# Antibody Fv mutations against the FKBP-type domain of Dictyostelium discoideum FK506-binding protein 4

Target sequence: GKKVGVKYIGKLTNGKTFDSSLRTPFTFRIGIREVIRGWDIGVASMKVGGKRRLTIPADLAYGRSGAPPSIPPNATLIFDVELVSCA

Starting antibody, heavy and light variable domains: VH: QVQLVQSGAEVKKPGSSVKVSCKASGGTDDSYIISWVRQAPGQGLEWMGGIFPIFGLTNYAQKFQGRVTITADESTSTAYMELSSLRSEDTAVYYCARNNFLQRFFAFWGQGTLVTVSS VL: DIQMTQSPSSLSASVGDRVTITCRASQSVGDILNWYQQKPGKAPKLLIYAADVLESGVPSRFSGSGSGTDFTLTISSLQPEDFATYYCQQMYSTPFTFGQGTKVEIK

Modelled complex:
Amino acid sequence: GKKVGVKYIGKLTNGKTFDSSLRTPFTFRIGIREVIRGWDIGVASMKVGGKRRLTIPADLAYGRSGAPPSIPPNATLIFDVELVSCA
Amino acid sequence: QVQLVQSGAEVKKPGSSVKVSCKASGGTDDSYIISWVRQAPGQGLEWMGGIFPIFGLTNYAQKFQGRVTITADESTSTAYMELSSLRSEDTAVYYCARNNFLQRFFAFWGQGTLVTVSS
Amino acid sequence: DIQMTQSPSSLSASVGDRVTITCRASQSVGDILNWYQQKPGKAPKLLIYAADVLESGVPSRFSGSGSGTDFTLTISSLQPEDFATYYCQQMYSTPFTFGQGTKVEIK
Repeated sequence: GKKVGVKYIGKLTNGKTFDSSLRTPFTFRIGIREVIRGWDIGVASMKVGGKRRLTIPADLAYGRSGAPPSIPPNATLIFDVELVSCA
Repeated sequence: QVQLVQSGAEVKKPGSSVKVSCKASGGTDDSYIISWVRQAPGQGLEWMGGIFPIFGLTNYAQKFQGRVTITADESTSTAYMELSSLRSEDTAVYYCARNNFLQRFFAFWGQGTLVTVSS
Repeated sequence: DIQMTQSPSSLSASVGDRVTITCRASQSVGDILNWYQQKPGKAPKLLIYAADVLESGVPSRFSGSGSGTDFTLTISSLQPEDFATYYCQQMYSTPFTFGQGTKVEIK
């Protein structure tokens, strides 16, 4: 439920970048499904200043539908994340 | 907090085009989607399409493919929706909405722009 | 396209009443189902996302439930400011579709 700020870059398994927020942290409330489930799981245990690579299977991301045109169906996602704030 | 301010109401003739703007202020994240949703008088809401400005990627509802063009100017934090070959059934309030790519809800909405198409 | 069907299309209720609005998807949308409130002349306002999570600042008398294809919005004790039109919306797959709306009117 705490408000977190995260810098990140997201890539498909073929290395193609589909999303990033490297300059400005993305702020959201953790653990309440504001974001894809893999982020709620993968970010919840991080400490401020921490960096982590998340490999997120489709079931915890965008599933069978994907998010066209950026995310194909059934895609595994790789995020490099940095937790920069937690309030 | 994000505020979305749209351009003013327009009156258009059938066969013409309209371009509506949506300027964001207060946004803190680099990653966002701008969608356009319209509402004909007395009717429900209809998603038209959206743009992911970082990569210039667009996605249009099939119903509007070929008539709608959505663009963004990151330097001015402004998105645009242009609808061509206007018909009377395109009379509607046009809203812009914004979310982060990782979020699956429209938290922020513009005030709406009435476009009236009449002969 | 995923069709969203709301019922009822309108209802009349008194302050204090419990109001229930349903939304059915033509195919599973998991829990990627949102509810919006819209008052005349205003933009929609997000009430609930992920089927059952209240948006910040939304009164606790609003609640959502459901997953897959069948979803419900409940207002436990209707207040004067709740007379509005309510829309469900799936964001599971494009095109992101809305229900037809449910107008809640004063009795």

The site centered on a hydrophobic pocket formed by target Tyr8, Phe26, Val35, Ile36, Trp39 and Phe79, which held heavy-chain Leu102 of CDR-H3. Around it, CDR-H1 and CDR-H2 faced the target stretch from Phe18 to Phe26, CDR-H2 also reached Pro68 and Pro69, and the light chain met target Arg33, Glu34 and Ser65.

All structures and binding effects described here were computed, and none was measured. Numbering is sequential along each chain. Each step was compared with the parent, the best design up to that point.

## Step 1: heavy-chain p.Asp29Ser

For the p.Asp29Ser variant, predicted binding strength grew. Asp29, in CDR-H1, had rested against target Phe26. Serine kept that contact and added a hydrogen bond to target Ser21, while heavy-chain Asn100 gained one to target Tyr8. A small neutral side chain probably suited the aromatic neighbor better than a carboxylate. The mutation was carried forward.

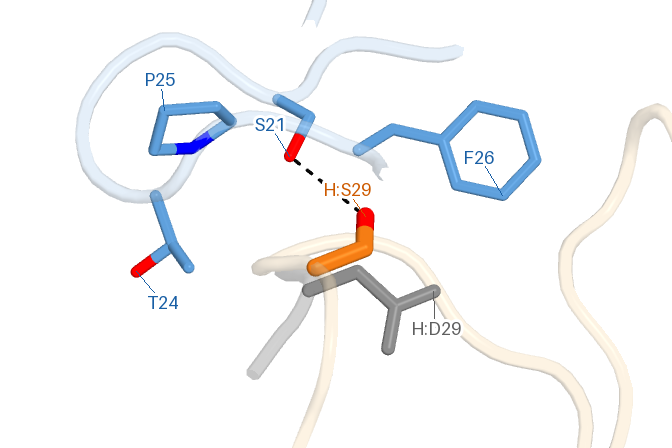
Heavy-chain p.Asp29Ser, with the old side chain in gray, the new one in orange and target Ser21, Thr24, Pro25 and Phe26 in blue. Only one of the repeated predictions is pictured each time, with dashes for its possible hydrogen bonds; the text follows the consensus of the predictions, so the two can differ.

## Step 2: heavy-chain p.Asn59Asp

When p.Asn59Asp was introduced, the prediction was impaired binding. Asn59, in CDR-H2, had hydrogen-bonded to the backbone of target Pro68, which aspartate only grazed. Proline's backbone can accept a hydrogen bond but cannot donate one, so losing the donor amide of asparagine was the likely cost. Asn59 stayed.

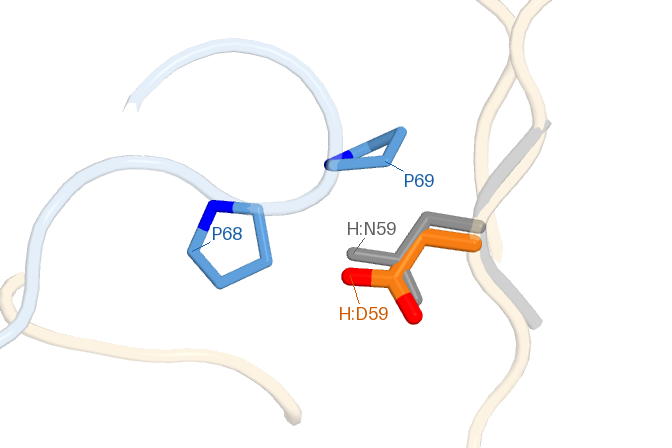
Heavy-chain p.Asn59Asp beside target Pro68 and Pro69.

## Step 3: heavy-chain p.Asn59Phe

The computed verdict on p.Asn59Phe was unfavorable. Phenylalanine traded the Pro68 hydrogen bond for packing against target Pro69. Heavy-chain Phe52 and light-chain Thr94 also gained contacts with these prolines, but heavy-chain Phe101 lost target Ser70 and Leu102 lost target Ile36. Extra packing apparently could not replace the donor, and the parent stood.

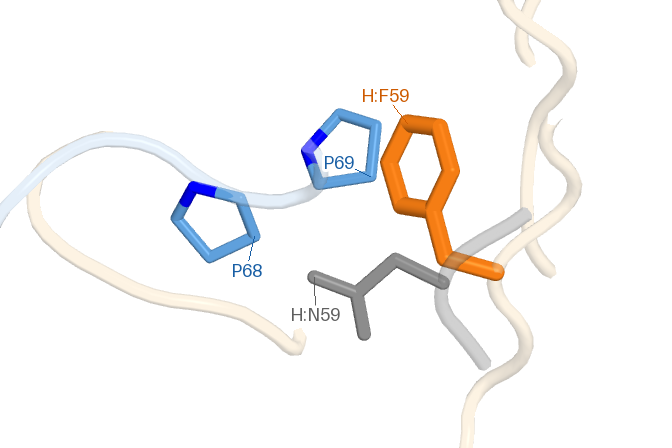
Heavy-chain p.Asn59Phe with target Pro68 and Pro69.

## Step 4: light-chain p.Ala50Trp

The p.Ala50Trp variant underperformed the parent in predicted binding. Ala50, in CDR-L2, had lain against target Arg33 and hydrogen-bonded to it through its own backbone. Tryptophan still packed there but bonded to the arginine's backbone instead, and light-chain Val53 gained contact with Arg33. Heavy-chain Leu57 and Asn59 lost their hold on target Pro69 and Pro68, suggesting that the bulky ring shifted the antibody. Alanine was retained.

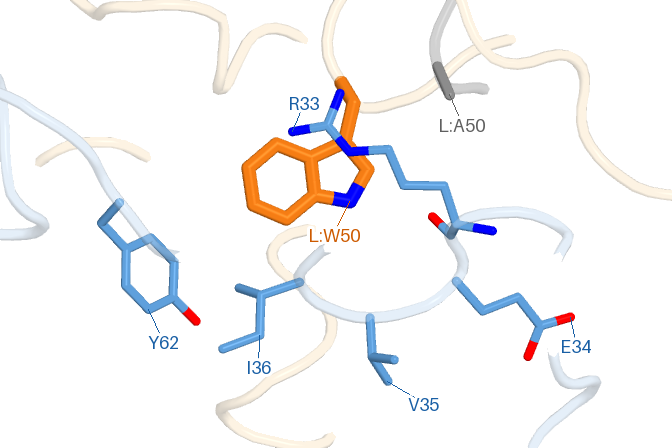
Light-chain p.Ala50Trp near target Arg33, Glu34, Val35, Ile36 and Tyr62.

## Step 5: heavy-chain p.Phe101Tyr

The p.Phe101Tyr mutation weakened the modelled interaction. Phe101, in CDR-H3, had packed among target Phe18, Asp19, Tyr62, Ser70 and Ile71, with a hydrogen bond from its backbone to Tyr62. Tyrosine kept most of this, exchanged the Tyr62 packing for Ala67, and bonded to the backbones of target Ala67, Ser70 and Ile71. Meanwhile, heavy-chain Asn59 lost its Pro68 bond. Accommodating the hydroxyl may have cost more than its bonds returned, and the mutation was dropped.

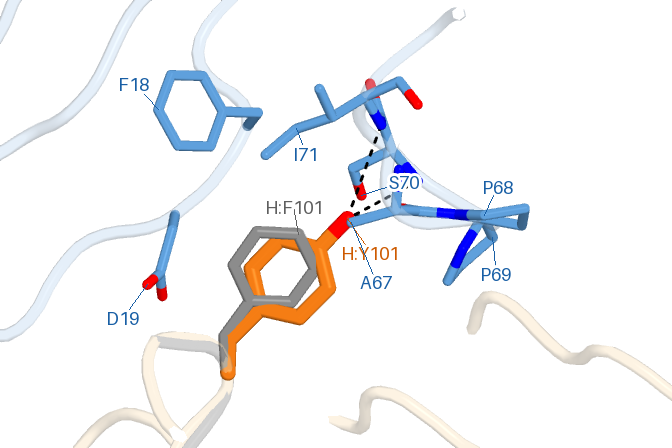
Heavy-chain p.Phe101Tyr among target Phe18, Asp19 and Ala67 through Ile71.

## Step 6: heavy-chain p.Arg104Phe

With p.Arg104Phe, the computed strength of binding shrank. In the parent, CDR-H3 Arg104 leaned on target Tyr62. Phenylalanine kept that contact and reached target Ile36, but neighboring heavy-chain Gln103 lost its hydrogen bond to target Glu34. That loss may have outweighed the added hydrophobic contact. Arg104 remained.

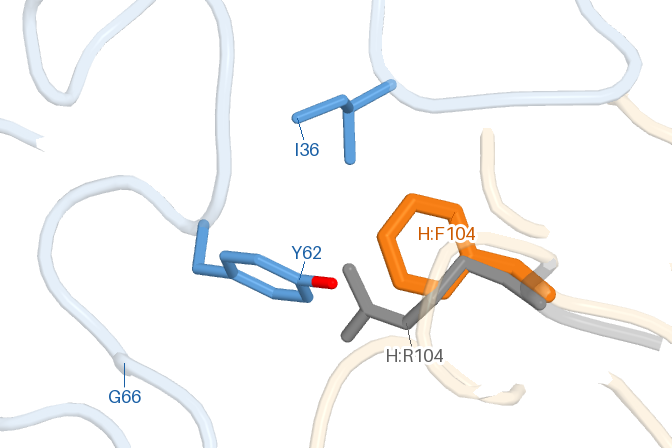
Heavy-chain p.Arg104Phe with target Ile36, Tyr62 and Gly66.

## Step 7: heavy-chain p.Ile54Gln

Introducing p.Ile54Gln improved predicted binding. Ile54, in CDR-H2, had scarcely reached target Ser20. Glutamine settled against it and hydrogen-bonded to both its side chain and its backbone, a plausible advantage of an amide at this polar edge. The gain came despite heavy-chain Phe55 losing contact with target Asp19 and light-chain Glu55 losing a salt bridge to target Arg29. This variant became the parent.

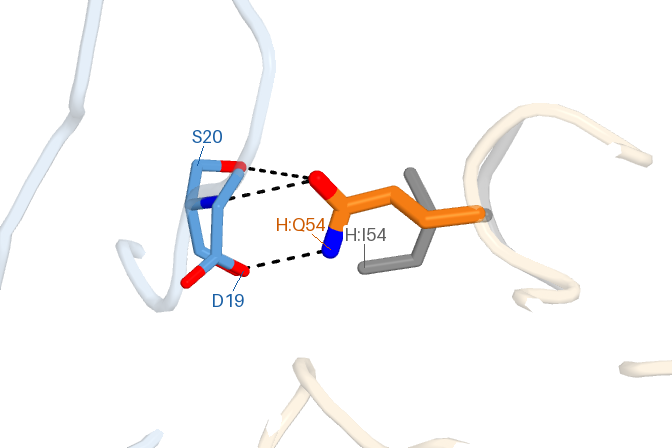
Heavy-chain p.Ile54Gln beside target Asp19 and Ser20.

## Step 8: heavy-chain p.Gln54Lys

For p.Gln54Lys, the modelled binding verdict was unfavorable. Lysine preserved the hydrogen bonding to target Ser20 but no longer packed against it. Heavy-chain Phe55 regained target Asp19, while heavy-chain Asp30 lost its contacts with target Ser21 and its bond to the Leu22 backbone. The longer, charged side chain seemed to unsettle the adjacent CDR-H1, so Gln54 was kept.

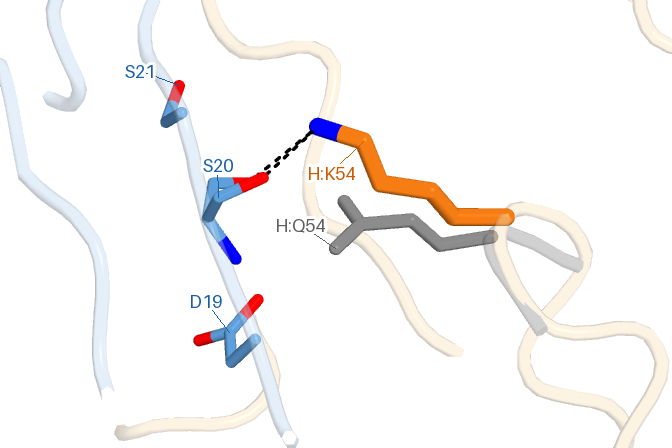
Heavy-chain p.Gln54Lys with target Asp19, Ser20 and Ser21.

## Step 9: light-chain p.Ala50Trp

On the parent carrying Gln54, the p.Ala50Trp variant fell far behind in predicted binding. Tryptophan again packed against target Arg33, but this time nothing replaced the hydrogen bond from the Ala50 backbone. Both attempts suggested that this close approach left little room for a large ring. Alanine stayed.

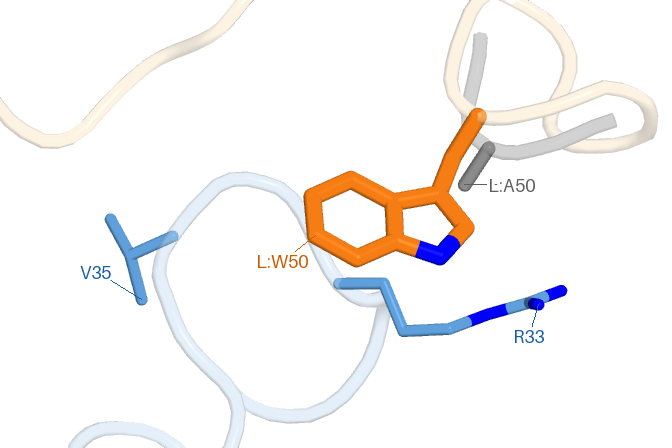
Light-chain p.Ala50Trp beside target Arg33 and Val35.

## Step 10: heavy-chain p.Thr28Ile

The p.Thr28Ile mutation left the predicted interaction about as strong as before. Thr28, in CDR-H1, had only brushed target Thr24 and Pro25, and isoleucine brushed Thr24 alone. Heavy-chain Ser29 lost target Ser21 and Phe26, the heavy-chain Asp30 backbone switched its bond from Ser21 to Thr24, and light-chain Glu55 recovered its salt bridge to target Arg29. These shifts may have offset one another. The parent was unchanged.

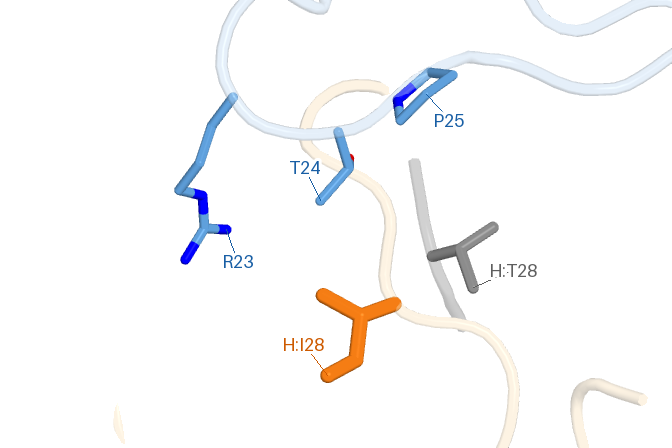
Heavy-chain p.Thr28Ile near target Arg23, Thr24 and Pro25.

## Step 11: light-chain p.Val53Arg

For the p.Val53Arg variant, computed binding strength held roughly level. Val53, in CDR-L2, had made only glancing contact with target Ile32 and Arg33. Arginine packed against both, and the salt bridge from light-chain Glu55 to target Arg29 returned. However, its positive charge sat close to that of Arg33, which perhaps cancelled the benefit. It was not adopted.

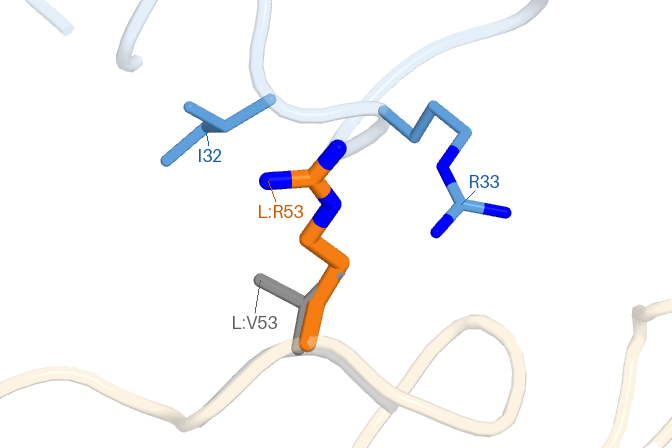
Light-chain p.Val53Arg with target Ile32 and Arg33.

## Step 12: heavy-chain p.Phe101Leu

Once p.Phe101Leu was introduced, the prediction was improved binding. Leucine kept the packing against target Phe18, Asp19 and Ile71 and the backbone bond to Tyr62, but gave up packing on Tyr62 and Ser70. The heavy-chain Asp30 backbone gained a bond to target Thr24, while heavy-chain Ser29 lost target Phe26 and light-chain Tyr49 lost target Arg33.

The contacts alone did not explain the gain. Together with the tyrosine result, it suggested that a smaller nonpolar side chain fitted this recess more easily. Leu101 was carried forward.

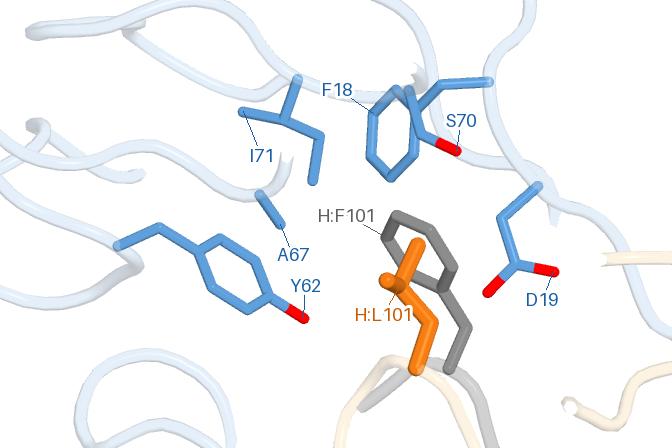
Heavy-chain p.Phe101Leu among target Phe18, Asp19, Tyr62, Ala67, Ser70 and Ile71.

## Step 13: heavy-chain p.Arg104Trp

The predicted verdict on p.Arg104Trp was neutral. Tryptophan extended arginine's contact with target Tyr62 to Ile36 and Ala61, and heavy-chain Asp30 exchanged its backbone bond to target Thr24 for packing. Unlike phenylalanine on an earlier parent, tryptophan did not cost the Gln103 bond to target Glu34. A positive charge thus seemed dispensable here, but added aromatic surface brought no clear gain. Arg104 stayed.

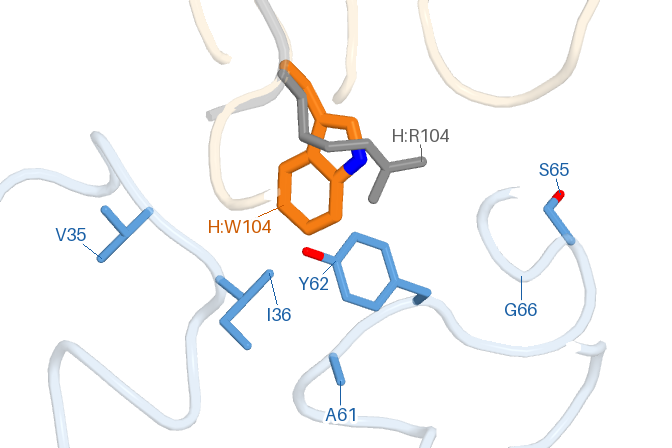
Heavy-chain p.Arg104Trp with target Val35, Ile36, Ala61, Tyr62, Ser65 and Gly66.

## Step 14: heavy-chain p.Phe55Leu

The p.Phe55Leu variant roughly matched the parent in modelled binding. Phe55, in CDR-H2, had covered target Thr17 and Phe18, whereas leucine reached only Phe18. Heavy-chain Leu57 picked up target Ser70, and light-chain Tyr49 lost a bond to the backbone of target Ile32. Nonpolar contact with Phe18 appeared sufficient without a ring. The parent kept Phe55.

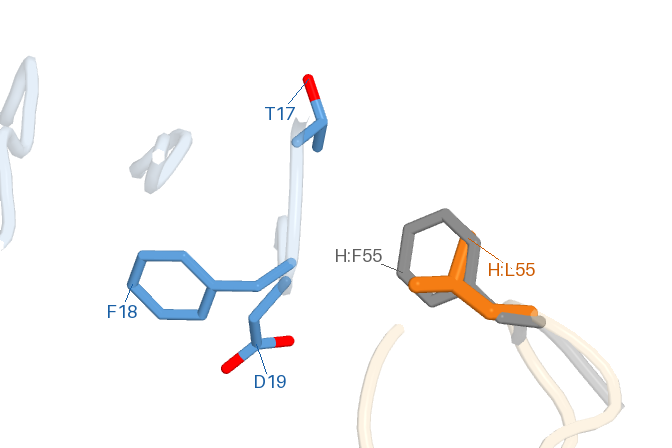
Heavy-chain p.Phe55Leu beside target Thr17, Phe18 and Asp19.

## Step 15: light-chain p.Ser56Gly

The p.Ser56Gly mutation left the computed interaction essentially alone. Ser56, in CDR-L2, had merely skimmed target Arg29, and glycine made no consistent contact. This peripheral side chain probably contributed little, and the mutation was not kept.

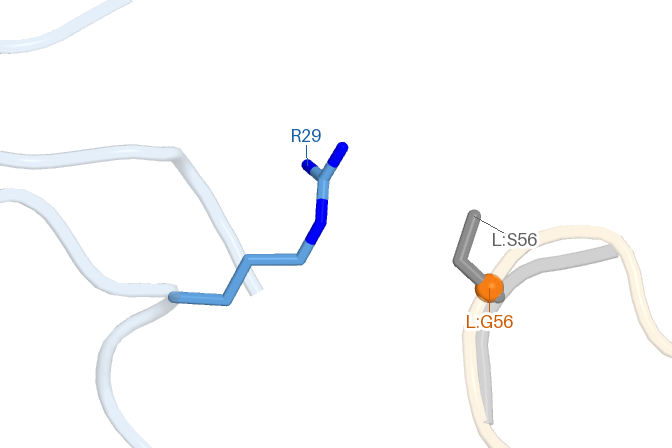
Light-chain p.Ser56Gly near target Arg29.

## The resulting design

The best design carried heavy-chain p.Asp29Ser, p.Ile54Gln and p.Phe101Leu on the original light chain. Its predicted binding was far better than that of the starting antibody, and its interface was modelled with confidence.

Final sequence: VH: QVQLVQSGAEVKKPGSSVKVSCKASGGTSDSYIISWVRQAPGQGLEWMGGIFPQFGLTNYAQKFQGRVTITADESTSTAYMELSSLRSEDTAVYYCARNNLLQRFFAFWGQGTLVTVSS VL: DIQMTQSPSSLSASVGDRVTITCRASQSVGDILNWYQQKPGKAPKLLIYAADVLESGVPSRFSGSGSGTDFTLTISSLQPEDFATYYCQQMYSTPFTFGQGTKVEIK

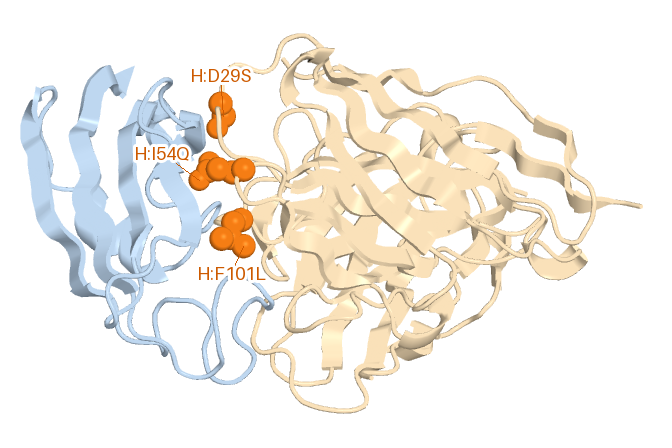
The whole final complex, with the target in pale blue, the antibody in pale orange and side chains that differ from the start as orange spheres.

## What the predictions favored at this site

The core of the modelled interface was CDR-H3. Heavy-chain Leu102 filled the hydrophobic pocket, Asn100 and Gln103 bonded to target Tyr8 and Glu34, and Phe105 packed against Glu34. Heavy-chain Asp30 and Ser31 bonded to the target's Leu22 to Thr24 loop and to Tyr8 and Asp19, while light-chain Asp31 and Asp52 paired with target Arg33. None of these antibody residues was mutated, so their importance was inferred from contacts alone.

Among the heavy-chain positions tested, the predictions favored leucine over an aromatic ring at 101, a neutral amide at 54 facing target Ser20, and a hydrogen-bond donor at 59 facing the Pro68 backbone. They preferred serine to aspartate at 29, although its direct contacts did not persist in the final model. Heavy-chain positions 28 and 55 and light-chain positions 53 and 56 tolerated the substitutions tried, as did heavy-chain 104 with tryptophan.

The predictions argued against a bulky ring in place of light-chain Ala50 and, in the heavy chain, against lysine at 54, aspartate or phenylalanine at 59, tyrosine at 101 and phenylalanine at 104. New local contacts often failed to help when existing hydrogen bonds were lost with them.